Designing a nanobody against a DUF2867 domain-containing protein

Target, a DUF2867 domain-containing protein from Pseudomonadota: MMKVIAAELPSHSALLKRVGALDFLDCYRVESVLEPRQAADIITDFPLWARSLIYVRNAITSPFGLSKNGPIAEDKVGFFPVESDSDSELIAGFNDKHLDFRVSVMSHQGHVYLATWVHPNNMAGTLYLNAILPFHIVIARNALMRVGSHCSRVRHEHLGKEKRS

Starting nanobody (residues numbered sequentially along each chain): QVQLQESGGGLVQAGGSLRLSCAASAALSSIGNVGWYRQAPGKERAAAAAAVGGVSKPAADSVKGRFTISRDNAKNTVYLQMNSLKPEDTAVYYCAANVYVPFFGNYWGQGTQVTVSS

This is the structural model for those sequences.
Amino acid sequence: MMKVIAAELPSHSALLKRVGALDFLDCYRVESVLEPRQAADIITDFPLWARSLIYVRNAITSPFGLSKNGPIAEDKVGFFPVESDSDSELIAGFNDKHLDFRVSVMSHQGHVYLATWVHPNNMAGTLYLNAILPFHIVIARNALMRVGSHCSRVRHEHLGKEKRS
Amino acid sequence: QVQLQESGGGLVQAGGSLRLSCAASAALSSIGNVGWYRQAPGKERAAAAAAVGGVSKPAADSVKGRFTISRDNAKNTVYLQMNSLKPEDTAVYYCAANVYVPFFGNYWGQGTQVTVSS
Repeated sequence: MMKVIAAELPSHSALLKRVGALDFLDCYRVESVLEPRQAADIITDFPLWARSLIYVRNAITSPFGLSKNGPIAEDKVGFFPVESDSDSELIAGFNDKHLDFRVSVMSHQGHVYLATWVHPNNMAGTLYLNAILPFHIVIARNALMRVGSHCSRVRHEHLGKEKRS
Repeated sequence: QVQLQESGGGLVQAGGSLRLSCAASAALSSIGNVGWYRQAPGKERAAAAAAVGGVSKPAADSVKGRFTISRDNAKNTVYLQMNSLKPEDTAVYYCAANVYVPFFGNYWGQGTQVTVSS
């Protein structure tokens, strides 16, 4: 079952230390037993159509002068520098001139959660956030659908292996 | 356009309690984070409490354990329960919320005066 639904951020998330009442925060979940790093790798491995949406997003937002690539870092998931990586939660992202953001990937009670926090630092950051928001929603929901589908494929392959042995 | 209207302010003696209400014109399910801010005479507006990602958190150590934020989605209302009030809690209290649709933005109420007498 690969139903992606809006969810509340789990109360133990380290992301809560950053989030203010006026900041953007969303969270989605899908049924999955993947660990946070495994899920994060799937989430950031964008299919061709999502890469096209990211290209359109970047073209629309290029007059804002925002970074298209994350800063150089030793540990990344996709383009995002990893800030922390634990058994239950991976947080990645960076601070930029116009906005600070983090994504959180969590494993909790048989679900994987994907949360996004954004703090706009100025009006340009707020405008950028509003410009990318419909792209973000489509991309985030699809990424979690891929996480749920991956878990189903792995479970199916595991059952097939047991039958053969 | 989202409208936020505070109520429940007034005069209370030190040590007393007060519950502020914030009625929203839109369903709270369409509102993201909510918070209460306060502004004392001659000071900048500061956070008093917040409900973020479904979790209530105090904004500062000075109100920790005394102020509790809650929301009632059925009534489209956010509450601030203030206990053990002190004269330094005297301020105008503002409800704030962010809304994501059609655009992400922050909204404020008009404020309600809370006065704590010694």

Every structure and binding change described here is a computer model's prediction, not a measurement.

1. What does Asn106Gly do to the starting design, our first baseline? Asn106, in the nanobody's CDR3, rests against Leu22 in a target loop and hydrogen-bonds to its backbone. Prediction: a large loss. The candidate cannot be placed reliably on the target. Glycine has no side chain to meet Leu22 and makes the backbone more flexible, and either could contribute.

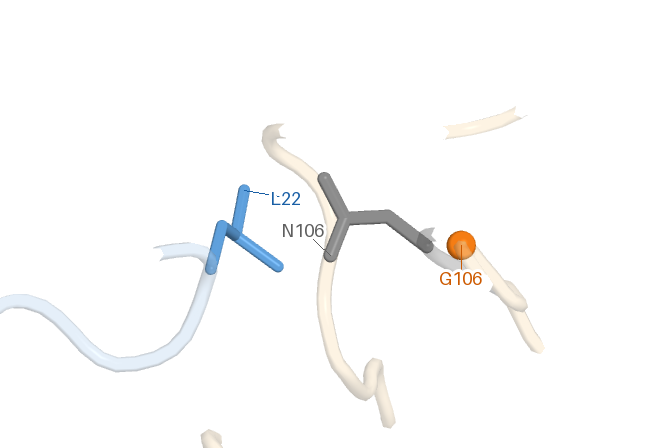
Asn106Gly overlaid on the baseline's pose near Leu22, with the old side chain in gray, the replacement in orange and target residues in blue. Only one of the repeated predictions is pictured each time, with dashes for its possible hydrogen bonds; only those that persist from model to model count as bonds in the text.

2. How does Phe104His fare? This CDR3 phenylalanine lies against the target's Asp23, Phe24 and Leu129, while its backbone hydrogen-bonds to Asn130. Prediction: the loss is large, and no dependable binding position emerges. Histidine keeps a flat ring, but it is smaller and more polar, probably a poor match for the oily side chains here.

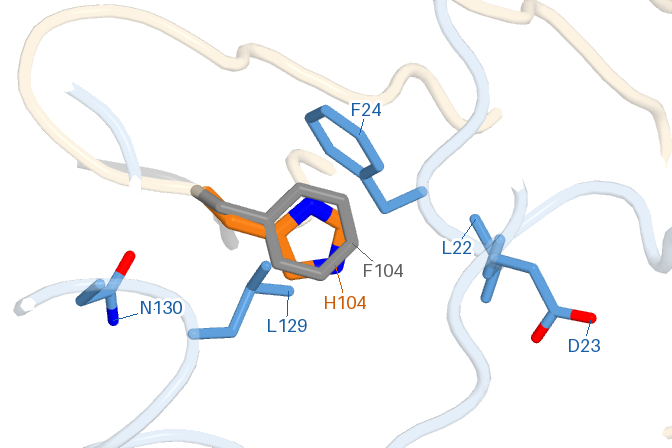
Phe104His with target residues Leu22, Asp23, Phe24, Leu129 and Asn130.

3. What about Gly35Arg in CDR1? The glycine only grazes the target's Ala21. Prediction: a large loss, with the model unsure how the proteins meet. A glycine with little contact can still matter by leaving space, and long, charged arginine may crowd the target loop or neighboring nanobody side chains.

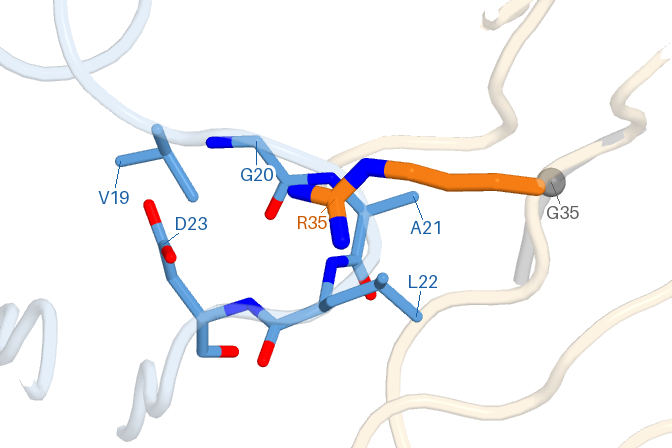
Gly35Arg overlaid on the baseline's pose beside the target loop from Val19 to Asp23.

4. What follows from Tyr100Val? In CDR3, Tyr100 leans on Phe24 and Leu25 of a target strand and hydrogen-bonds to the Leu25 backbone. Prediction: essentially no change, so the baseline stays. Valine keeps the Phe24 contact and gives up those with Leu25, suggesting that the tyrosine's ring and hydrogen bond add little on balance.

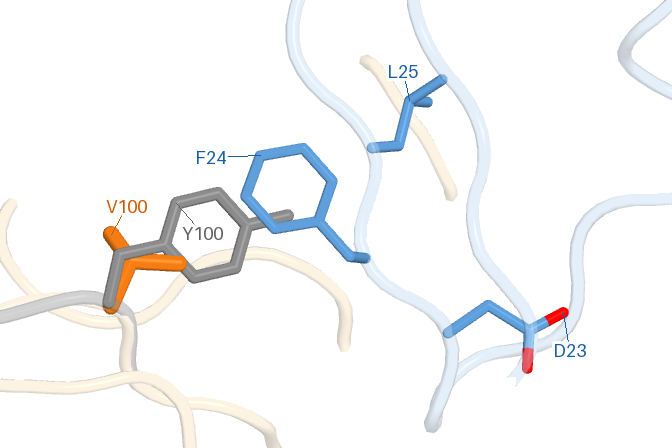
Tyr100Val with target residues Asp23, Phe24 and Leu25.

5. How does Ala50Pro affect the design? Ala50, in CDR2, makes only faint contact with the target's Ala21. Prediction: binding suffers a large loss. There is no trustworthy complex to inspect, but proline restricts the backbone and lacks an amide hydrogen, so it may distort this part of the nanobody.

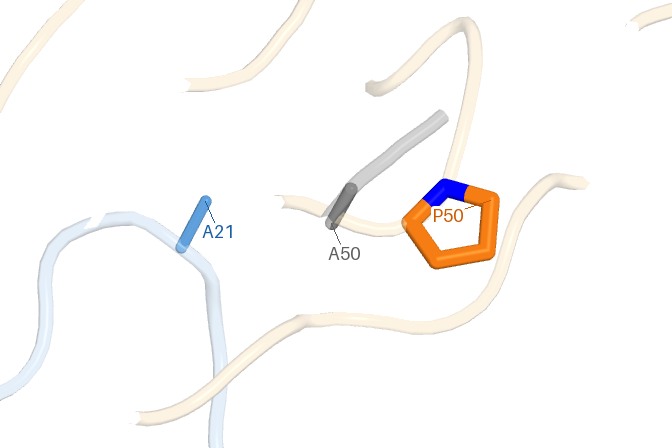
Ala50Pro overlaid on the baseline's pose near the target's Ala21.

6. What happens with Tyr100Pro and Val101Arg together? Tyr100 meets the target's Phe24 and Leu25, while its CDR3 neighbor Val101 has no consistent target contact. Prediction: a gain, and this candidate becomes the baseline. Pro100 sits against Phe24 without the Leu25 contacts, and Arg101 brushes the target's Asp26, Tyr28, Leu133 and Ile137. Proline may steady the loop, and arginine may benefit from the nearby negative charge of Asp26. Because they arrive together, neither replacement can take the credit.

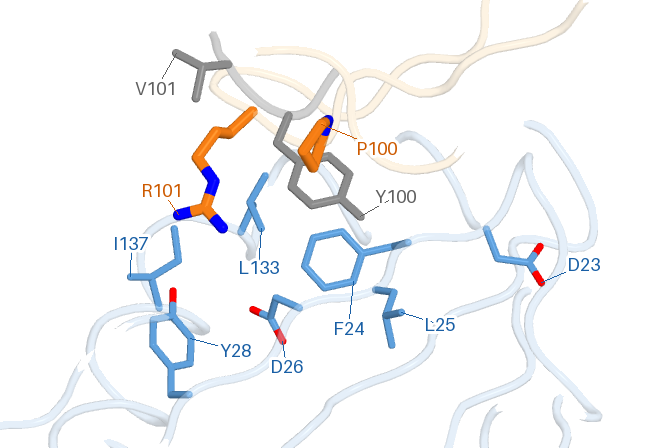
Tyr100Pro and Val101Arg with target residues including Phe24, Asp26, Tyr28, Leu133 and Ile137.

7. Where does Phe104Leu lead? In the new baseline, Phe104 touches the target's Pro120 as well as Asp23, Phe24 and Leu129, and keeps its backbone bond to Asn130. Prediction: a large loss, leaving the nanobody's placement uncertain. Leucine is hydrophobic without a ring, and histidine was a ring with more polarity. Together they suggest that this site needs phenylalanine's broad, nonpolar face.

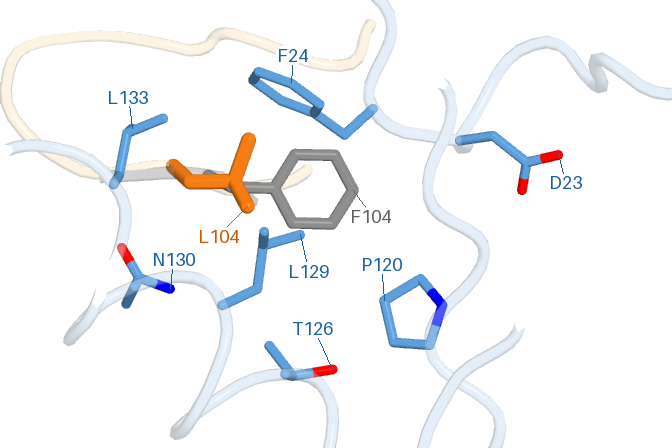
Phe104Leu among target residues including Phe24, Pro120, Leu129 and Asn130.

8. What is the effect of Asn106Pro? The CDR3 asparagine still contacts the target's Leu22 and hydrogen-bonds to its backbone. Prediction: this replacement brings a large loss, with no convincing docked arrangement. Flexible glycine and rigid proline fare alike, so the likely cause is the missing polar side chain or a loop shape that neither preserves.

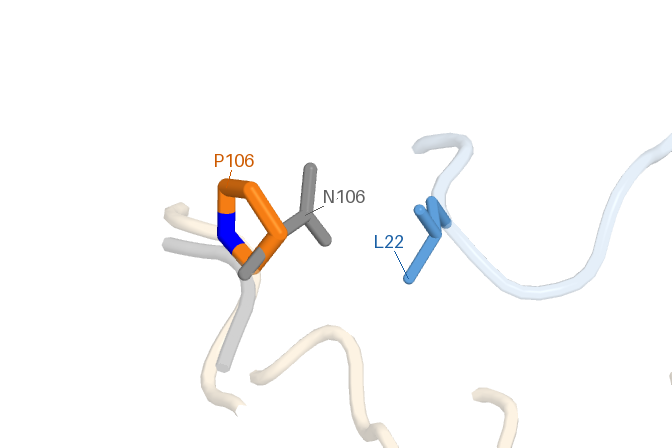
Asn106Pro beside the target's Leu22.

9. How does Asn33Thr compare with the baseline? Asn33, in CDR1, sits against the target's Ala21 and hydrogen-bonds to the backbone of Asp23. Prediction: a loss. Threonine bonds to the Ala21 backbone instead and touches Ala21 and Leu25. Elsewhere on the nanobody, Tyr37 picks up contact with Ala21, while Asn98 meets Leu22 but loses its bond to Ala21. The shorter, branched side chain seems to rearrange the hydrogen bonding unfavorably, despite the added contacts.

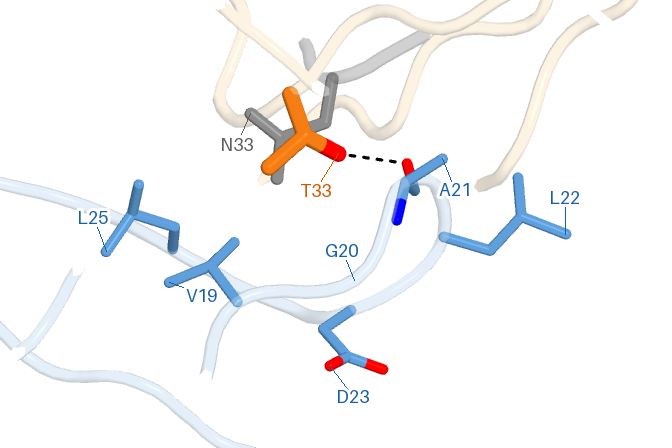
Asn33Thr with target residues including Ala21, Asp23 and Leu25.

10. What does Val52Ile change? This CDR2 valine nestles against the target's Leu16 and Val19, where a helix gives way to the loop. Prediction: the result is a gain, and Ile52 joins the baseline. Isoleucine keeps those contacts and also reaches Gly20, so its extra carbon probably fills out a hydrophobic patch. The predicted gain comes even though the nanobody's Asn98 loses its hydrogen bonds to the backbone of Ala21 and Asp23.

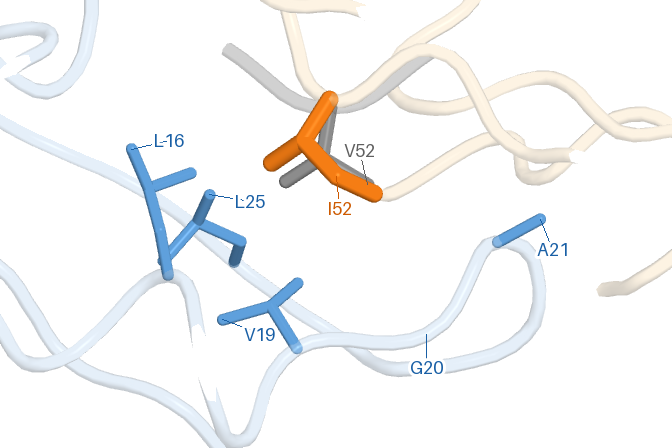
Val52Ile with target residues including Leu16, Val19 and Gly20.

11. What comes of Pro100Phe? The CDR3 proline rests on the target's Phe24. Prediction: a loss against the baseline. Phenylalanine also touches Phe24, with no new partner for its larger ring. The nanobody's Asn98 recovers its bonds to Ala21 and Asp23, but Phe104 loses contact with the target's Pro120. Since valine earlier matched tyrosine, bulk seems to offer little here, and proline may help by shaping CDR3.

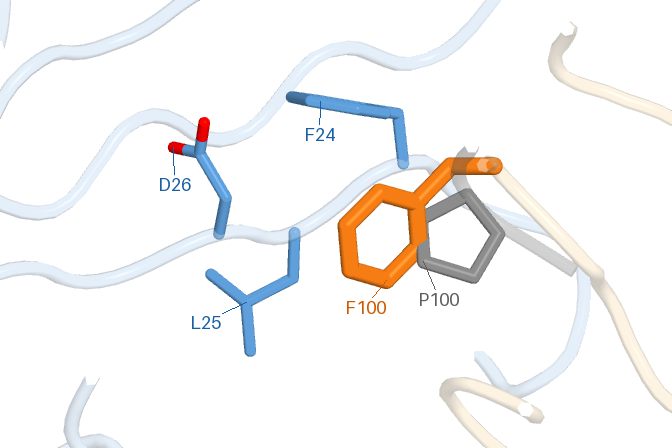
Pro100Phe with target residues Phe24, Leu25 and Asp26.

12. How does the design respond to Ile52His? In CDR2, Ile52 covers the target's Leu16, Val19 and Gly20. Prediction: a large loss, and the model cannot settle on a complex. A flat, polar ring probably fits poorly on a nonpolar patch that accepts valine and prefers isoleucine.

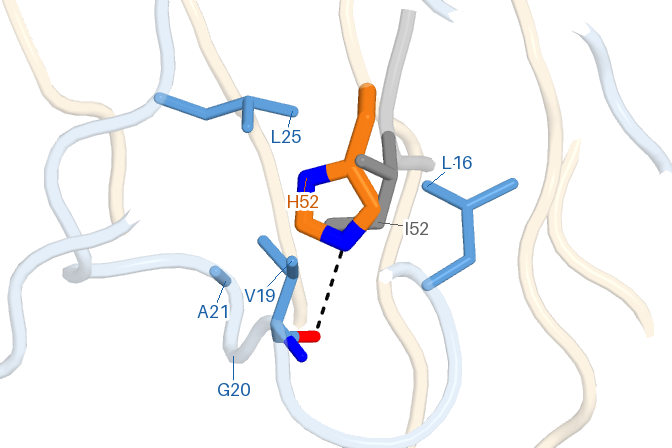
Ile52His with target residues including Leu16, Val19 and Gly20.

13. What does Asn98Ala do? In the current baseline, this CDR3 asparagine touches the target's Leu22 and no longer hydrogen-bonds to the loop. Prediction: a gain, so Ala98 is carried forward. Alanine keeps the Leu22 contact, and the nanobody's Arg101 now hydrogen-bonds to the target's Tyr28. Burying a polar group without a partner is costly, so trimming it away may help, as may the new bond nearby.

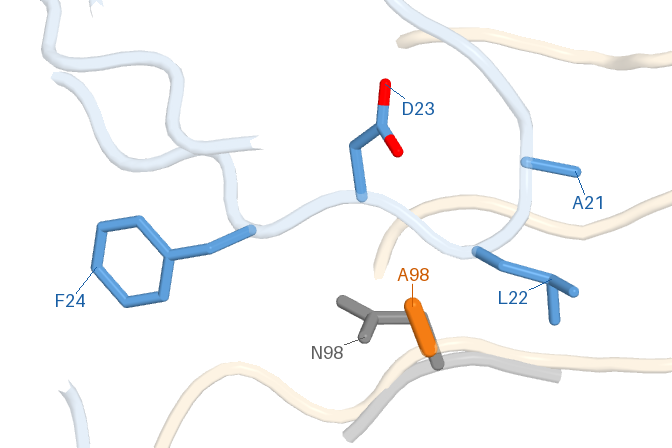
Asn98Ala beside the target's Ala21, Leu22, Asp23 and Phe24.

14. What is the outcome of Phe103Tyr? Phe103, in CDR3, lies against Asn130 on a target helix. Prediction: about level with the baseline, which keeps its phenylalanine. Tyrosine makes the same contact, and its added hydroxyl appears to find no hydrogen-bonding partner on the target.

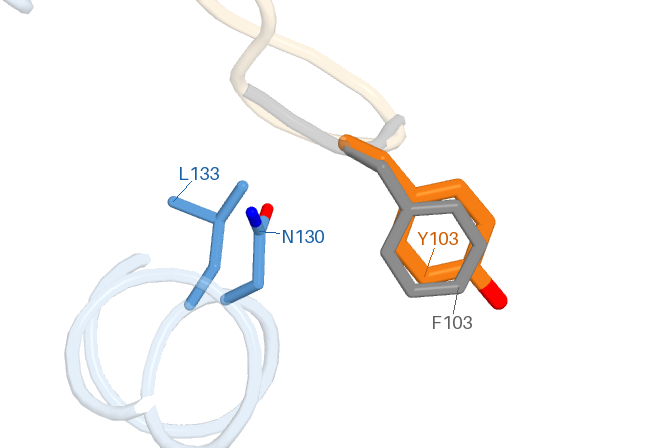
Phe103Tyr with target residues Asn130 and Leu133.

15. How does Gly53Ile turn out? This CDR2 glycine just skims Glu8 in a target loop. Prediction: the candidate shows a loss and is set aside. Isoleucine makes fuller contact with Glu8, but an oily side chain is an unpromising partner for a charged one. CDR2 may also rely on backbone angles that glycine adopts more easily.

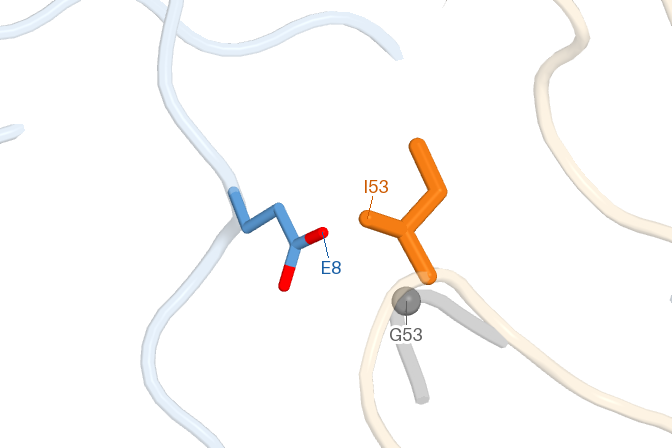
Gly53Ile beside the target's Glu8.

The best design overall is candidate 13, which carries Val52Ile, Asn98Ala, Tyr100Pro and Val101Arg. It shows a large predicted gain over the starting nanobody, although confidence in its modelled interface is only moderate.

Final nanobody: QVQLQESGGGLVQAGGSLRLSCAASAALSSIGNVGWYRQAPGKERAAAAAAIGGVSKPAADSVKGRFTISRDNAKNTVYLQMNSLKPEDTAVYYCAAAVPRPFFGNYWGQGTQVTVSS

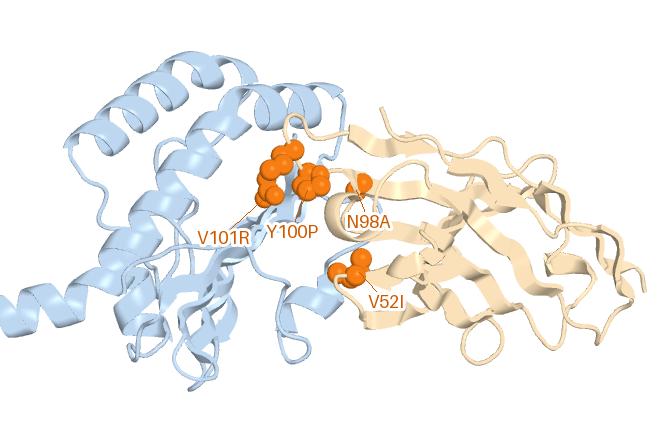
The final complex, with the target in pale blue, the nanobody in pale orange and side chains that differ from the start as orange spheres.

So what does this target want from a binder? The predictions favor a close fit around its loop from Val19 to Asp23. The nanobody's Asn33 and Ala50 meet Ala21, while Ala98, Asn106 and the framework residues Tyr37 and Trp108 gather around Leu22. Asparagine is preferred over the alternatives tried at 33 and 106, and alanine at 98 once asparagine there has lost its hydrogen bonds.

On one side of that loop, the target's Leu16 and Val19 favor a branched, nonpolar side chain at binder position 52, with isoleucine the best tried. Binder residues Val55 and Lys57, never varied, add packing and hydrogen bonds to the target backbone. On the other side, the patch formed by the target's Phe24, Pro120 and Leu129 favors phenylalanine at binder position 104. Pro100 with Arg101 is the preferred pairing for reaching the target's Phe24 and Tyr28, and either phenylalanine or tyrosine serves at 103.

The predictions argue against bulky replacements for the binder's Gly35 and Gly53, proline at 50 or 106, glycine at 106, histidine at 52 or 104, leucine at 104, and trading Pro100 for phenylalanine. They favor side chains matched in size and polarity to their surroundings over simply adding contacts.